The target is an 8-oxo-dGTP diphosphatase from Alphaproteobacteria, possibly a single domain of the full protein. Enzymes of this kind hydrolyze an oxidized nucleotide before it can be built into DNA.

Target sequence: MKIVGTAIIADKEGRILIGQRPEGKDLAGLWEFPGGKQEAGETVEQCIVREIREELGVCCRVGNFLMSTSKAYPHGEFKLMFYRAELDGTAEPQPLVHQELRWVRPEELAQYAFPPADVEIINFLRGTPEN

The binder is a helical minibinder of 72 residues.

Starting sequence: RIAELLRELARVLRAPGMSLPEYRRRVRDIARRIRRAYGSSPDRARDRPLVDRFFDLVVEFFRRRAERARRQ

Predicted starting complex, target first:
């Protein structure tokens, strides 16, 4: 079982950061939440902090665990663990891996194509009441 | 080699007169190469501190530029 740490990064207005996967990668062109595979010797929270530094060039504080989603593939099973996170201070995320970064409102998430593994977290995020 | 990529980053970050998008492009290219080199490293324990230092420099560079922009 491989663990994937995934960050739901929100700004003060409740917009969520998403990134478009670069060309030449699996699922190229689809959107995703920042994160990556846990390495030996780190907690999932540490994995998220490291991945955010490497993918976005910023520091973050990891908050509450939101949910997990398991996916089975021919080469193994992956468990995606979604945590809320906030960027430190006024740092601007840089697209060091992604083709593009966007801050989007939860209700706008349906306008973007995501991998199937993200369906549950997206439904969770879109279900938060807004008047 | 990862040490060479770290030195290349230092040169880019010290270069005057580039726009933020140009710094971002140069850093992105070097970061891609260091991630590839680390992924194929025969001694990840030796290389991990260098990779960590690389991204420390990246984070600090963009943090300082954001602070300067906020002050004027």
């Amino acid at each position: 079982m491989k663990i994937v740490g995934t960050a739901i990064i929100a700004d003060k207005e409740g917009r969520i950061l998403i990134g478009q996967r670069p060309e030449g990668k699996d699922l190229a062109g689809l959107w995703e939440f920042p994160g990556g595979k846990q390495e030996a010797g780190e907690t999932v929270e540490q994995c998220i902090v490291r991945e955010i530094r490497e993918e976005l060039g910023v520091c973050c504080r990891v908050g509450n665990f939101l949910m997990s989603t398991s996916k089975a593939y021919p080469h193994g099973e992956f468990k995606l663990m979604f945590y809320r996170a906030e960027l430190d201070g006024t740092a601007e995320p840089q697209p060091l891996v992604h083709q593009e970064l966007r801050w989007v409102r939860p209700e706008e998430l349906a306008q973007y194509a995501f991998p199937p593994a993200d369906v549950e977290i997206i439904n969770f995020l879109r279900g938060t009441p807004e008047n | 080699r990862i040490a060479e990529l770290l030195r290349e980053l230092a040169r880019v970050l010290r270069a005057p007169g580039m726009s933020l998008p140009e710094y971002r492009r140069r850093v992105r290219d070097i970061a891609r190469r260091i991630r590839r080199a680390y992924g194929s490293s025969p001694d990840r324990a030796r290389d991990r501190p260098l990779v960590d230092r690389f991204f420390d420099l990246v984070v600090e560079f963009f943090r300082r530029r954001a602070e300067r922009a906020r002050r004027q």

The site on the target has a charged side, made of E39 on a loop and R50, R53 and E54 on a helix. Next to these lie the loop residues G57 to C59 and a longer stretch running from T90 to Q99. The binder's second helix presents R24, R28 and R35, while its third presents R48, D52, F55, D56, V59, F62 and R70.

All the structures are computed, and every effect comes from comparing modelled interfaces, with nothing measured. Each round makes one substitution in the parent sequence, meaning the best design up to that point, and is judged against it.

## Round 1: V59Q

Changing V to Q at position 59, in the binder's third helix, decreases predicted affinity sharply. Valine rests against the target's R53, G57 and V58. Glutamine keeps G57 and V58 and reaches C59, but leaves R53 and finds no hydrogen bond. The likely trouble is that a longer, polar side chain goes uncompensated in a spot suited to a compact hydrophobic one.

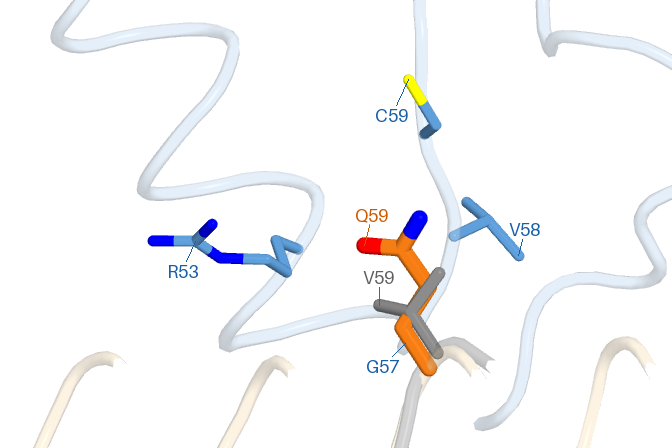
V59Q beside target R53, G57, V58 and C59, with the old side chain in gray, the new one in orange and the target's residues in blue. Only one of the repeated predictions is pictured each time, with dashes for its possible hydrogen bonds; some don't hold up in repeat predictions, and the text doesn't count them.

## Round 2: R48Q

With R to Q at position 48, also in the third helix, the design comes out far behind in the prediction. Arginine forms salt bridges with the target's E39 and E54, despite the positive charge of target R50 nearby. Neutral glutamine makes no lasting contact at all. Binder A66 picks up a contact with target E92, but that appears to be poor compensation for losing the ion pairs.

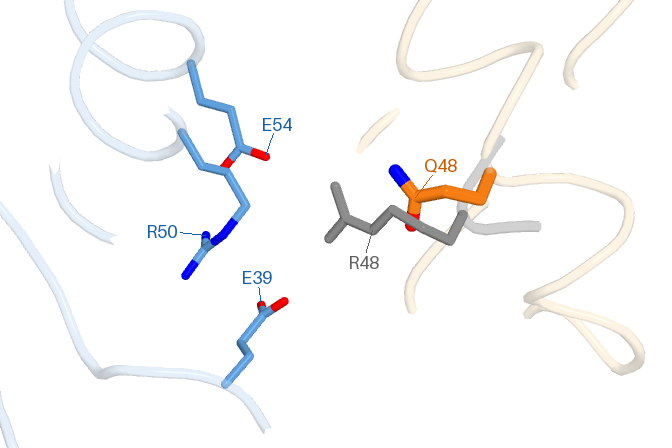
R48Q with target E39, R50 and E54.

## Round 3: R24N

R to N at position 24, in the second helix, leaves predicted affinity essentially unchanged. Arginine hydrogen bonds to the target's Q94 and lies against P95. Asparagine still hydrogen bonds to Q94 and now leans on that residue instead of P95, while binder A66 meets target A91. A polar partner for Q94 seems to be enough here, with no need for a charge. The parent sequence keeps R24.

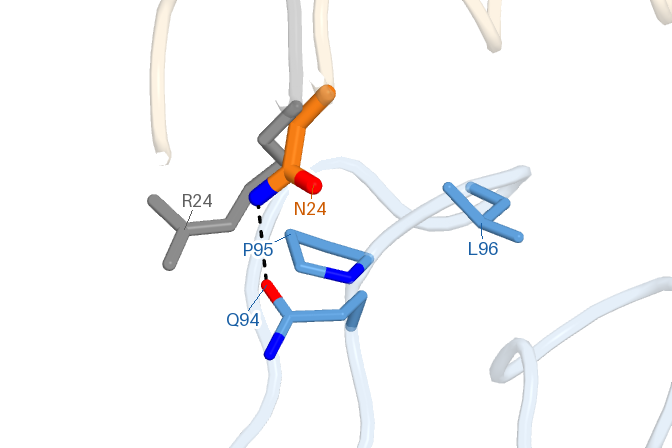
R24N with target Q94, P95 and L96.

## Round 4: R28K

Substituting R to K at position 28, in the second helix, puts the design ahead in the prediction. Arginine hydrogen bonds to the target backbone at P95, V97 and H98 and lies along L96 and V97. Lysine gives up the bond to V97 but keeps the rest, and binder A66 settles against target A91.

That A66 contact also appeared in round 3 without benefit, so the contacts do not readily explain the gain. Perhaps the smaller amino group fits among the backbone carbonyls more comfortably than a flat guanidinium. K28 joins the parent sequence.

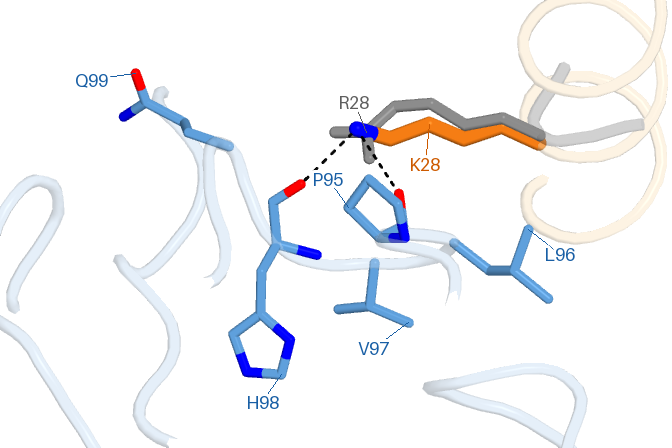
R28K with the target stretch from P95 to Q99.

## Round 5: F55P

F to P at position 55 makes the design far less likely to bind, by the model. Phenylalanine sits against the target's R53 and E54, and with proline the complex can no longer be placed with confidence. Proline removes the aromatic surface and also lacks the backbone NH that a helix needs, so it may well distort the third helix. This round cannot separate the two effects.

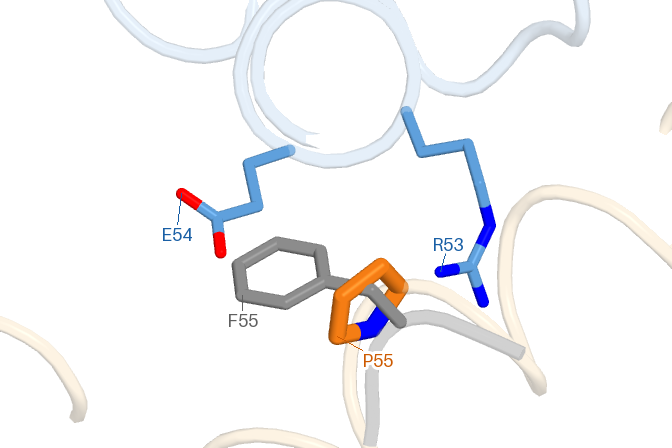
F55P with target R53 and E54.

## Round 6: A66S

The prediction is about level after A to S at position 66, toward the end of the third helix. Alanine touches the target's A91, whereas serine hydrogen bonds to the backbone of E92. One small contact replaces another, and a hydroxyl that could equally bond to water probably gains little from the exchange. A66 stays.

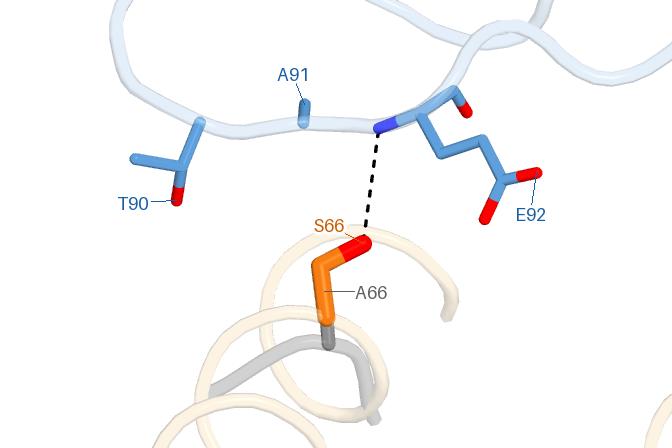
A66S with target T90, A91 and E92.

## Round 7: K28G

Predicted affinity decreases steeply with K to G at position 28. Lysine's hydrogen bonds to the target backbone at P95 and H98 disappear, as does its contact with V97, and glycine only grazes L96.

The binder's other residues rearrange: R24 leans on target Q94, R32 takes over from R35 in bonding to the L96 backbone, and R35 pairs with target E51. None of this makes up the loss, which suggests that the side chain at 28 is a real anchor. Glycine may also loosen the helix.

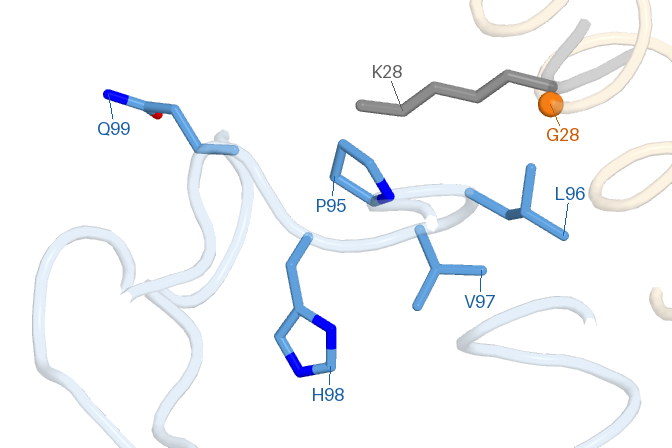
K28G with target residues P95 through Q99.

## Round 8: R48H

After R to H at position 48, the design falls well behind the parent sequence in the prediction. The salt bridges to target E39 and E54 are gone, and histidine holds no stable contact. Binder D52 moves from beside E54 into a salt bridge with target R53, while R35 and R70 lose their hydrogen bonds to target L96 and T90. Histidine is short and mostly neutral, so together with round 2 this points to a need for both reach and positive charge.

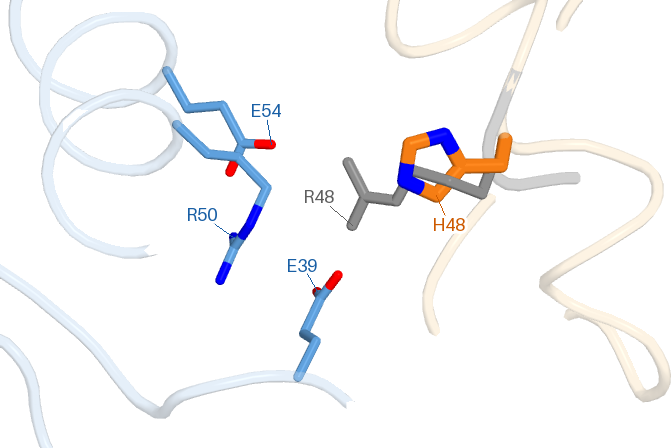
R48H with target E39, R50 and E54.

## Round 9: F55Y

With F to Y at position 55, the design is about as likely to bind as before, by the model. Tyrosine lies against the target's R53 and E54 just as phenylalanine does, and its hydroxyl finds no partner. The bond from binder R35 to the L96 backbone and the contact of A66 with A91 both lapse at no evident net cost. The ring seems to be what counts, and F55 is retained.

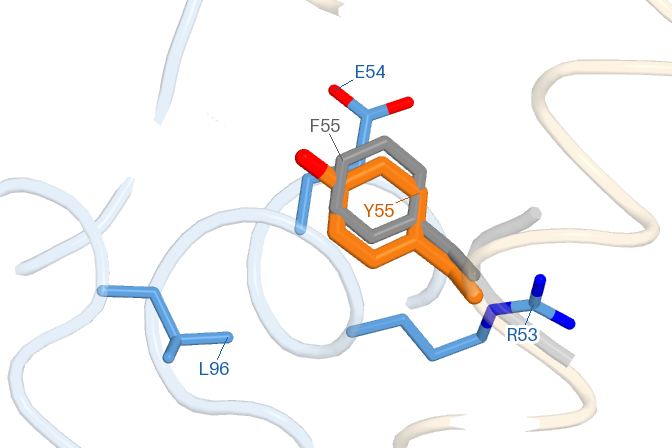
F55Y with target R53, E54 and L96.

## Round 10: R35Y

R to Y at position 35, in the second helix, brings a large decrease in predicted affinity. In the parent sequence this arginine hydrogen bonds to the backbone of target L96. With tyrosine the model finds no reliable arrangement of the complex, so there are no new contacts to interpret. Plausibly a rigid, neutral ring cannot stand in for a flexible, charged donor between the binder and that loop.

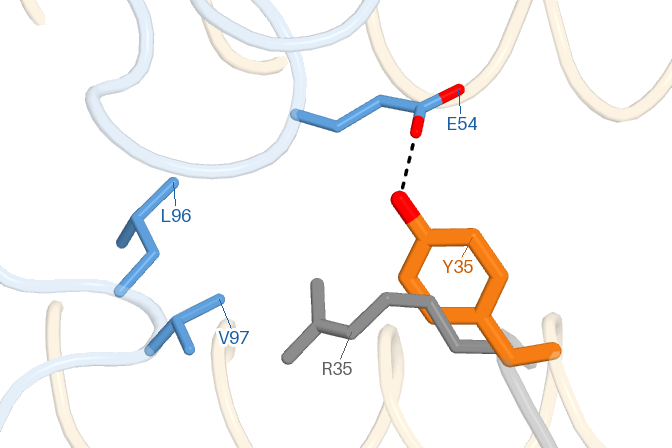
R35Y with target E54, L96 and V97.

## Round 11: V51A

Trimming V to A at position 51, in the third helix, leaves the design much less likely to bind, by the model. Valine only brushes the target's E54, and alanine makes no persistent contact. So small a change at the interface does not account for so large an effect. Valine may support the binder's own packing, or help position R48 and F55, each about a helical turn away.

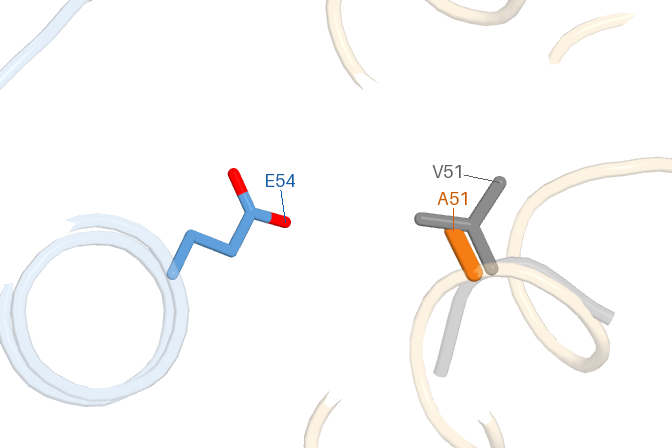
V51A with target E54.

## Round 12: D56W

The design comes out behind in the prediction with D to W at position 56. Aspartate forms a salt bridge with the target's R53, and tryptophan, for all its surface, establishes no contact in its place. Binder D52 also loses its backbone hydrogen bond to R53, and F55 loses touch with the same residue. The aspartate probably both neutralizes R53 and holds it where its neighbors can reach it.

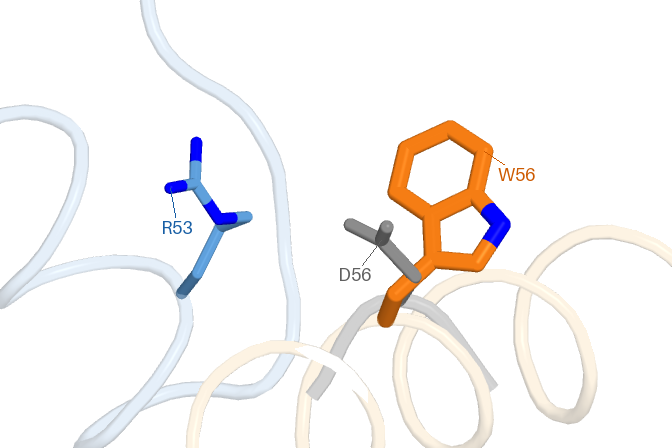
D56W with target R53.

## Round 13: Y38R

Predicted affinity decreases with Y to R at position 38, in the second helix. Tyrosine has only a glancing contact with the target's E39. Arginine makes salt bridges to E39 and E54, but also comes near target R50, and binder R70 loses its hydrogen bond to T90.

Binder R48 already serves those glutamates, so a further positive charge may add as much repulsion as attraction. The tyrosine ring may also have a structural role that arginine cannot fill. New salt bridges are no guarantee of a better design.

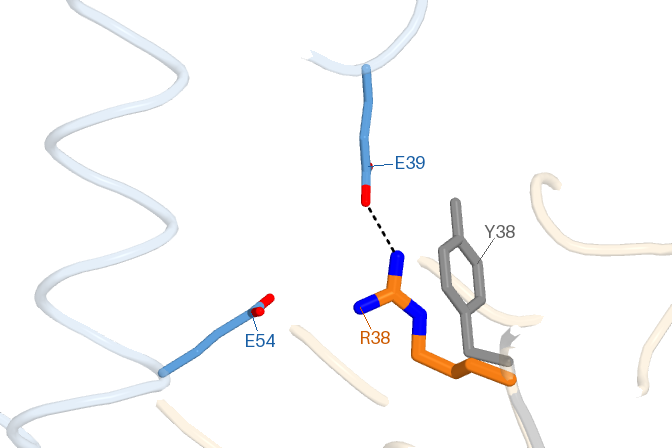
Y38R with target E39 and E54.

## Round 14: V27I

V to I at position 27, in the second helix, increases predicted affinity. Both side chains only skim the target's L96. Elsewhere, binder D52 and F55 lose their contacts with target R53, and R70 loses its hydrogen bond to T90, so the contacts offer no explanation for the improvement. The extra carbon may fill space within the binder or steady the helix next to K28. I27 is carried into the parent sequence.

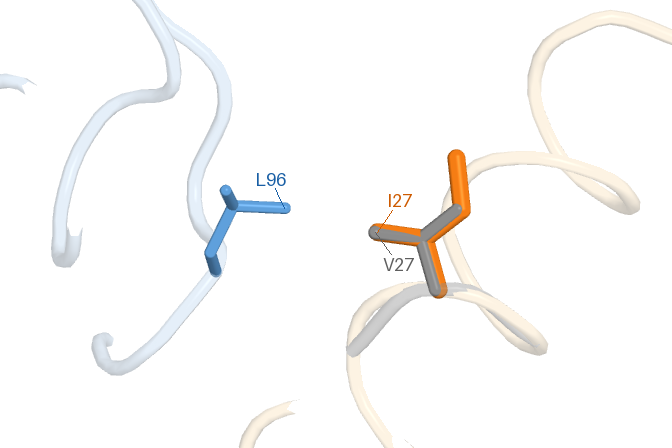
V27I with target L96.

## Round 15: Y38M

Y to M at position 38 puts the design far behind in the prediction. Tyrosine's light touch on target E39 is lost, methionine gains nothing durable, and binder K28 no longer lies against target P95. These changes look too small for the outcome. Since arginine also does worse here, the aromatic side chain may contribute through shape or internal packing that neither flexible replacement reproduces.

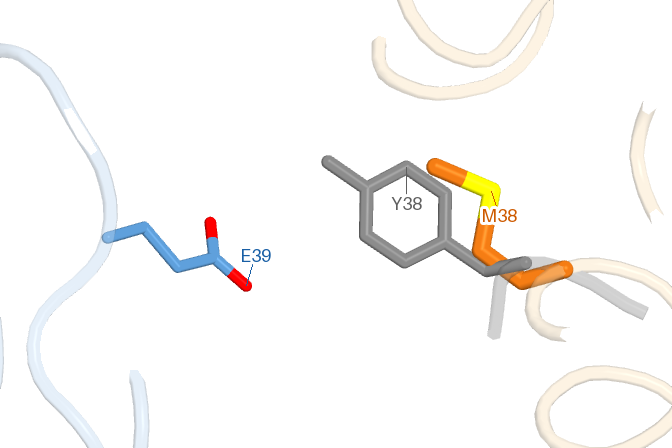
Y38M with target E39.

## Round 16: K28M

With K to M at position 28, the design is less likely to bind, by the model. Lysine hydrogen bonds to the target backbone at P95 and H98 and runs along P95, L96 and V97. Methionine has a similar length but no donor group, and keeps only the contact with L96. The penalty is milder than with glycine, consistent with the aliphatic chain doing part of the work and the charged tip the rest.

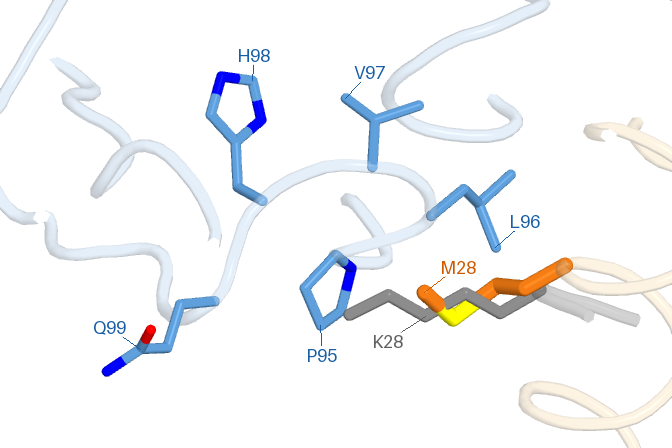
K28M with the target segment P95 to Q99.

## What the target asks of a binder

The best design overall carries R to K at position 28 and V to I at position 27. It comes out far ahead of the starting sequence in the prediction, with a confidently modelled interface.

Final sequence: RIAELLRELARVLRAPGMSLPEYRRRIKDIARRIRRAYGSSPDRARDRPLVDRFFDLVVEFFRRRAERARRQ

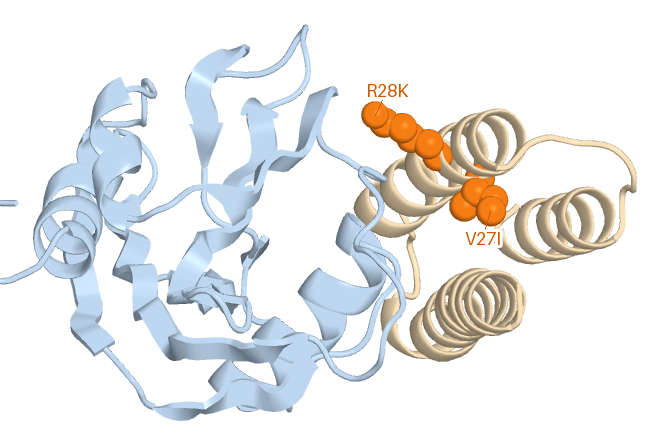
The final complex, with the target in pale blue, the binder in pale orange and the side chains that differ from the start as orange spheres.

The predictions favor long, positively charged side chains at three binder positions. Lysine at 28 engages the target backbone at P95 and H98, arginine at 35 bonds to the backbone of E54 and L96, and arginine at 48 pairs with E39 and E54. They also favor aspartate at 56 opposite target R53, an aromatic ring at 55 against E54, and a compact hydrophobic residue at 59 against R53, G57 and V58.

Isoleucine at 27, valine at 51 and tyrosine at 38 are preferred although they scarcely meet the target, perhaps because they hold the binder in shape. Position 24 accepts asparagine as a partner for Q94, and position 66 takes alanine or serine. F62 and R70 rest against target Q94 and T90, but their importance is untested.

By the model, the things to avoid are neutral replacements for the charges at 28, 35, 48 and 56, glycine at 28 or proline at 55 within the helices, glutamine at 59, a smaller residue at 51, and giving up the ring at 38, even in exchange for new salt bridges.